The target is a PucR family transcriptional regulator ligand-binding domain-containing protein from Actinomycetes.

Target sequence: MVSAVGVPLRWLTRQQDLRLRVLAGRGSLDRDVVWAHSIELTDPARWLNGGELVLTTGLRLAPDPAACQDYVARLTKAEVTAIGFGIGLSHEQVPEPLVEAAEEAGLPLLEVPLPTPFLAVTRAVMERLAQLQYEGLAQASRIQPRMTRAALHGGAQAVVRELAVSTRTSVVLL

Starting binder: HSEEEEEEEEEEIEEMEDLVRLLADLIFSLASQAYEEARRGGSRRRIARLLRRIRMYAKAAAFYLAQIAEKRARRS

The predicted pose of the binder on its target:
Amino acid sequence: MVSAVGVPLRWLTRQQDLRLRVLAGRGSLDRDVVWAHSIELTDPARWLNGGELVLTTGLRLAPDPAACQDYVARLTKAEVTAIGFGIGLSHEQVPEPLVEAAEEAGLPLLEVPLPTPFLAVTRAVMERLAQLQYEGLAQASRIQPRMTRAALHGGAQAVVRELAVSTRTSVVLL
Amino acid sequence: HSEEEEEEEEEEIEEMEDLVRLLADLIFSLASQAYEEARRGGSRRRIARLLRRIRMYAKAAAFYLAQIAEKRARRS
């Protein structure tokens, strides 16, 4: 019925209040982001499942070409969608070796300016994901408006309750 | 000052709590989709993809809950 959707990275780059700038990988902006979170680890694979926007300030990243190439290679192997690099705290600019490594790998690299907290970026992605999921549920439930209202206001538990009412049966979600 | 730092950290905690609630809503939506697909005898591959996404968001929620707990412990 409704697929597990992602947020096109291009959509995120167009959110004017986030002030994101694309520094590399412009050919891959139609890839989907399914999660965005801050990871300062040099080997973040434990927390990566593919489709992430990885947010970092570069705190533990040496700005030399070999370190940046290794970092980008690890993210590419993990099927990360993009890097978001926060400037203004640890670095005034995104390190040029990182831009070059990301461009060579075709991995989108976004600059996140100081006024934009990482949590704001994460929230924008997650709110869009929730909206897209609910729009898909609304489309599929167009002839059952009770399920549409439940999905928009109460998530899966509310949908389960409306299914029980609509089918006159009890449904338990565990 | 110290008071301003505590207010900023509390706001960050509240934002992370909001993210955990959004993640819970996404998980419930995905579970509903997986249930409907299974009920219809639908694609096993699609069901597996939905369950993998649920697991991803559950891990993300656990990450933020751990961050919240750690920040609150520092304030005690």

Every structure and every effect on binding described here is computed, not measured.

The first mutant pairs D18K with R46K, and the modelled interface is essentially unchanged. The binder's K18 puts a positive charge near the target's R123, while K46 loses the arginine's hydrogen bond to the backbone of target V2. Both look costly, yet the binder shifts position with no clear penalty. The starting design remains the running best.

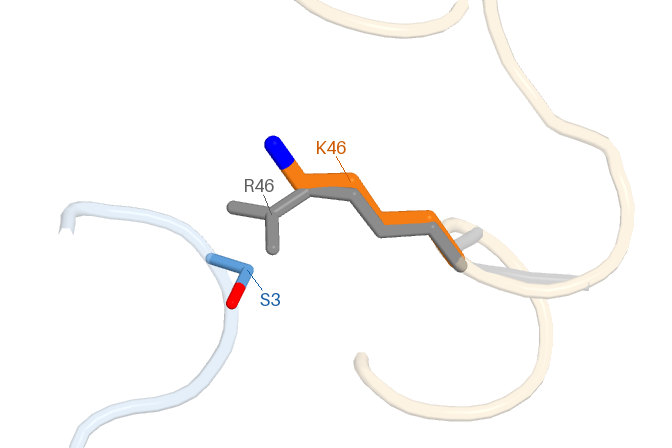
R46K near target S3, with the old binder laid onto the new pose, the old side chain in gray, the new one in orange and target residues in blue. In every panel, a dashed line is a polar contact in that particular model; the description keeps to bonds found in a majority of the models.

With Q33H and E36M, the calculation shows no real preference. H33 keeps the glutamine's contacts with target V2 and Q133, reaches G136 and hydrogen-bonds to the backbone of L137. M36 only grazes the target, and the binder's R46 loses its hydrogen bond. Neither mutation is kept.

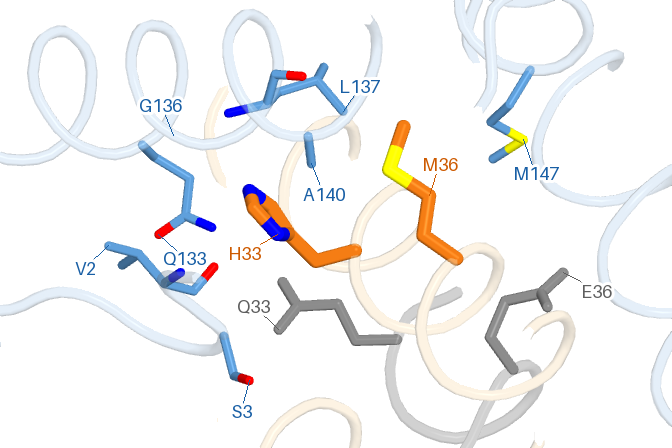
Q33H and E36M with target V2, Q133, L137 and M147.

S29L and S32I together are expected to help. Both serines, on the binder's first helix, hardly reach the target. Now L29 rests against target Q133, Y134 and L137, and I32 also meets L137. Covering that leucine with hydrophobic side chains probably explains the gain, though the credit can't be divided. This mutant becomes the running best.

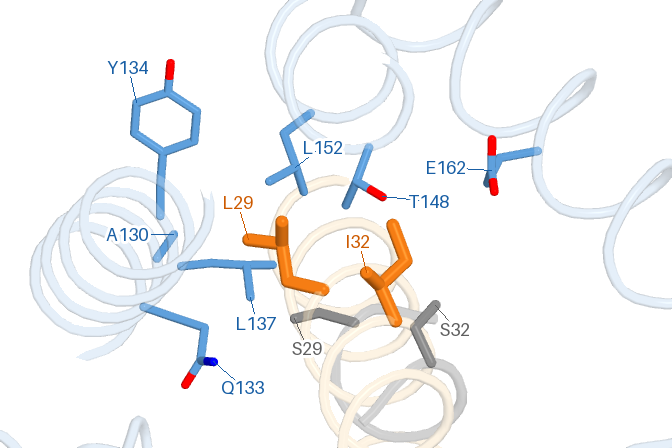
S29L and S32I beside target Q133, Y134 and L137.

Next come L29Y and E36P, which leave predicted binding about level. The tyrosine holds on to target Q133 and Y134 but lets go of L137, and the proline, like the glutamate before it, only brushes Q144. An aromatic ring seems tolerable at 29, but the running best stands.

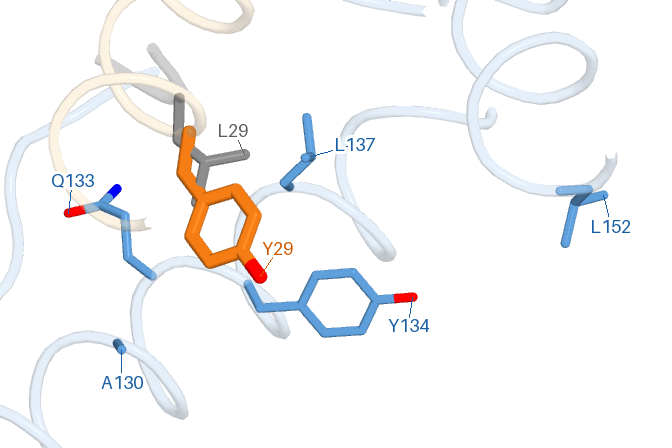
L29Y beside target Q133, Y134 and L137.

A mutant carrying L29I and R53K is far less likely to bind, by the model. No reliable bound arrangement emerges, so only the old contacts offer clues. Isoleucine branches closer to the backbone and may fit poorly against target Q133, Y134 and L137. On the binder's second helix, lysine may fail to reproduce R53's hydrogen bond to the backbone of target V5. Either could be responsible, and both are dropped.

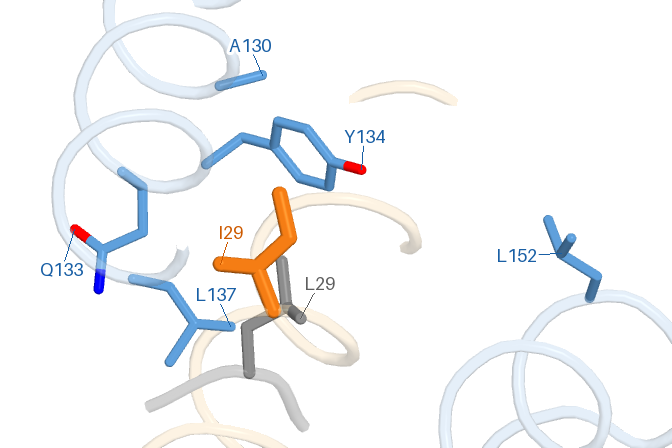
L29I with target A130, Q133, Y134 and L137.

The calculation strongly disfavors L19A with E36H, and cannot place the binder with confidence. L19 normally lies across target T122, R123 and M126, a span too wide for alanine's methyl group. Since E36 has little contact to lose, the missing leucine is the likelier cause.

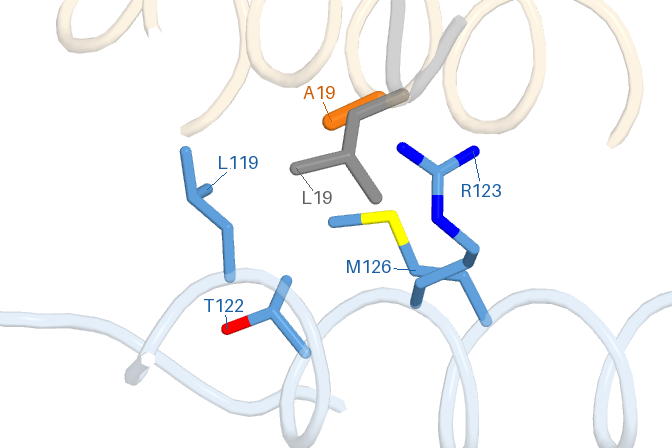
L19A facing target L119, T122, R123 and M126.

Under R53A and R55Q, the modelled interface deteriorates. Alanine gives up the arginine's hydrogen bond to target V5 and its packing against V34, and the binder moves, loosening contacts along its first helix. Position 55 has no lasting contact in either form, which points to R53 as a useful anchor. The running best stays.

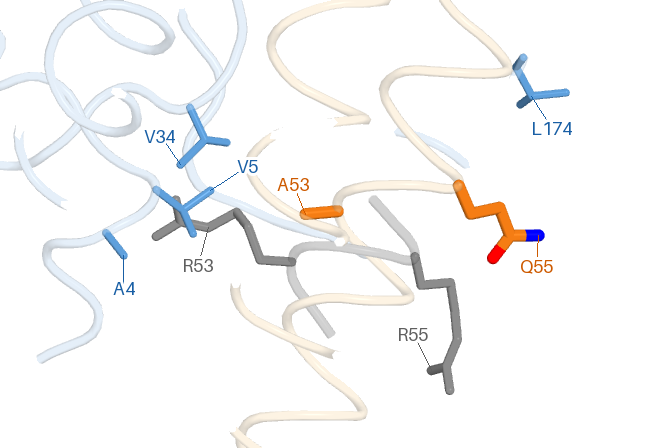
R53A and R55Q with target A4, V5 and V34.

Combining L19F and F28Y is expected to hurt. F19 retains the leucine's partners and adds target L119, while residue 28 slides from target V159 to V160. As the binder shifts, its E12 and M16 leave target L119, and its L23 leaves M126. The extra bulk may be displacing the helix, and the pair is discarded.

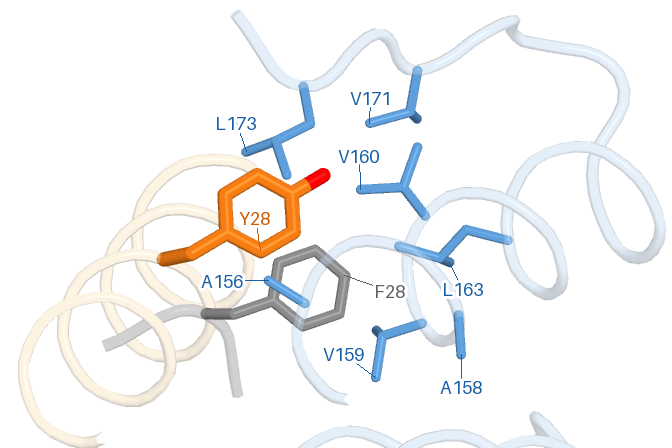
F28Y near target A156, V159 and V160.

With L26I and A60G, the modelled interface improves greatly. I26 keeps the leucine's contacts with target L129 and A130, adds M126, and hydrogen-bonds through its backbone to Q133. G60 mostly withdraws from target W35, while the binder's Y57 now packs against that ring and its Y64 gains target L119. Isoleucine may fit more snugly, or glycine may let the second helix settle. Both join the running best.

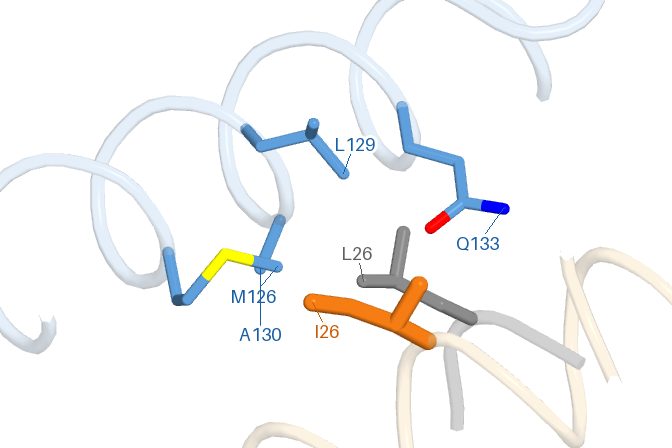
L26I among target M126, L129, A130 and Q133.

L19G plus E36Q is expected to hurt badly, and yields no trustworthy complex. Glycine removes the whole side chain that covered target T122, R123 and M126, and also tends to destabilize helices. E36 has no stable partner here, so suspicion again falls on losing L19.

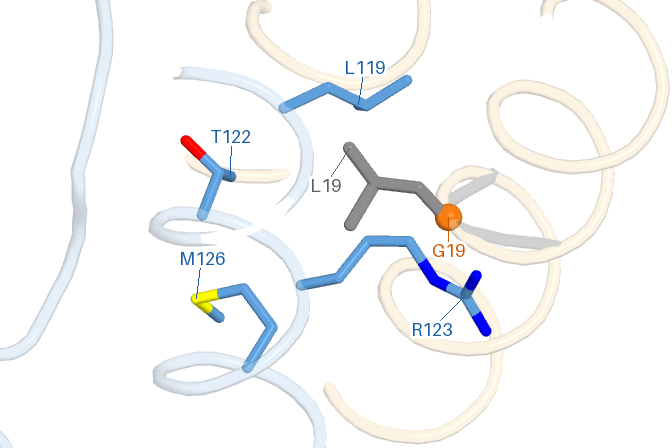
L19G, laid onto the earlier design's pose, with target L119, T122, R123 and M126.

The model rates a mutant with E36I and Y57T much less likely to bind. Y57 hydrogen-bonds to the backbone of target V34 and packs against V34, W35 and M126, bridging a strand and a helix. Threonine scarcely reaches W35, and I36 makes only glancing contacts. Losing the tyrosine probably does the damage, so this mutant is set aside.

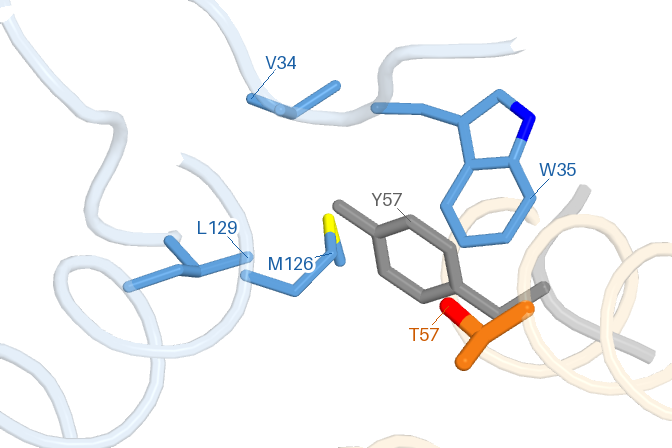
Y57T facing target V34, W35, M126 and L129.

Q33E and R46Y make little difference to the prediction. Residue 33 trades target V2 for contact with L137 and a hydrogen bond to Q133. Residue 46 moves from target M1 to V2, S3 and A4, while the binder's M56 loses target V34. The new contacts bring no clear benefit, and the running best is unchanged.

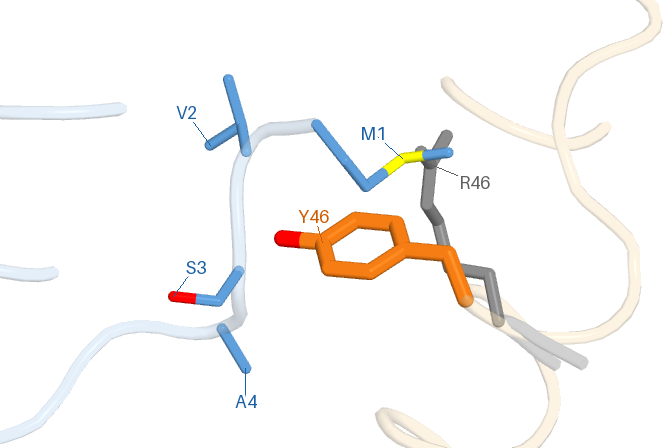
R46Y alongside target M1, V2, S3 and A4.

The modelled interface deteriorates sharply with I26V and M56F. Valine still touches target M126, L129 and A130, but it is a carbon smaller and the backbone hydrogen bond to Q133 disappears. F56 keeps target W35 and N49, swapping V34 for E52. A looser fit at 26 or a rigid ring in place of flexible methionine could be at fault, though these modest contact changes don't explain so large a drop. Neither is retained.

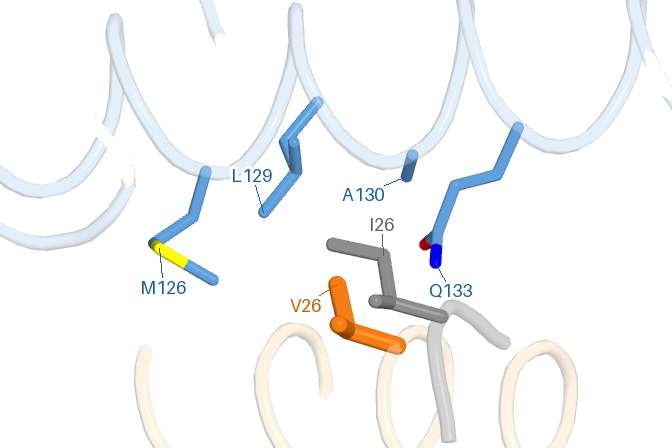
I26V among target M126, L129, A130 and Q133.

L29D with Y64W is disfavored by the calculation. Aspartate still touches target Q133 and L137, but sets a charge against a hydrophobic side chain, where it likely pays for shedding water. W64 keeps target L119 and loses W35. Both are plausible costs, and both mutations are dropped.

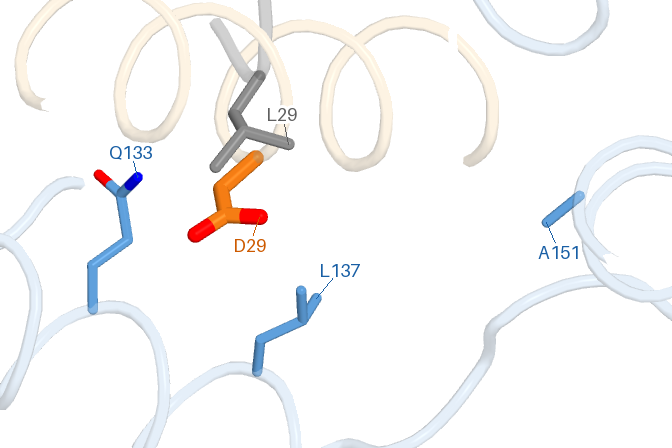
L29D near target Q133 and L137.

R46L and R49Y make the binder more likely to bind, by the model. L46 gives up the arginine's packing against target M1 and only skims V2, S3 and A4. Y49 rests on target A4, where R49 had no consistent contact. Elsewhere, the binder's L30 and Q33 engage target Q133, and its Y57 reaches L129. Replacing two charges may help the binder settle against the target's mostly nonpolar N-terminus. The pair enters the running best.

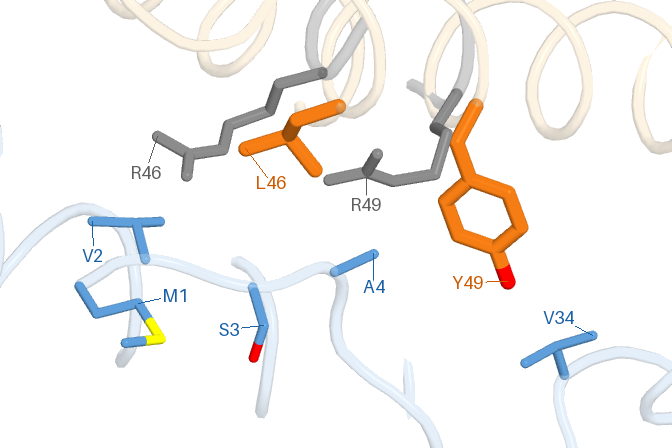
R46L and R49Y beside target M1, V2, S3 and A4.

The calculation heavily disfavors L23W with Q33N, and finds no dependable way for the two proteins to meet. L23 sits against target W35 and M126, where tryptophan may be too bulky. Asparagine, shorter than Q33, may miss its hydrogen bond to target Q133 and its contact with L137. The running best is kept.

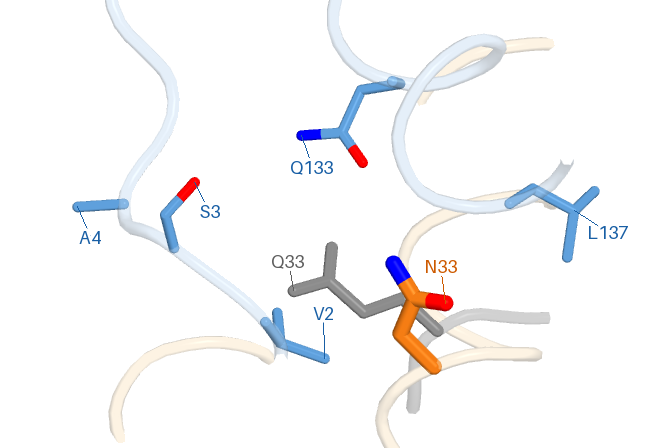
Q33N with target V2, Q133 and L137.

The best design overall carries L26I, S29L, S32I, R46L, R49Y and A60G. Its interface is confidently modelled, and the calculation favors it far above the start.

Final binder: HSEEEEEEEEEEIEEMEDLVRLLADIIFLLAIQAYEEARRGGSRRLIAYLLRRIRMYAKGAAFYLAQIAEKRARRS

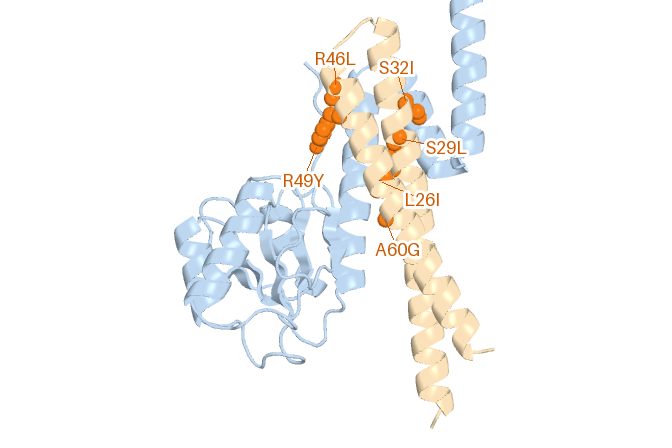
The whole final complex, with the target in pale blue, the binder in pale orange and side chains that differ from the start as orange spheres.

For this target, the predictions favor a stripe of medium-sized hydrophobic side chains along the binder's first helix. L19, L22, L23 and I26 surround target M126, while L29 and I32 extend the stripe to target L137. On the second helix, they favor the long reach and backbone hydrogen bonds of R53 and Y57, with M56 against target W35 and room left at 60. Uncharged side chains at 46 and 49 suit the target's N-terminus, with the tyrosine providing the firmer contact. Position 33 accommodates glutamine, histidine or glutamate, each able to hydrogen-bond to target Q133, and position 36 offers little contact.

Because the mutations come in pairs, blame for any single one remains an inference. Still, the predictions argue against shrinking 19, 53 or 57, putting larger rings at 19, 23 or 56, and using valine at 26 or isoleucine or aspartate at 29. They favor side chains that match the available space and preserve the hydrogen bonds to the target's backbone.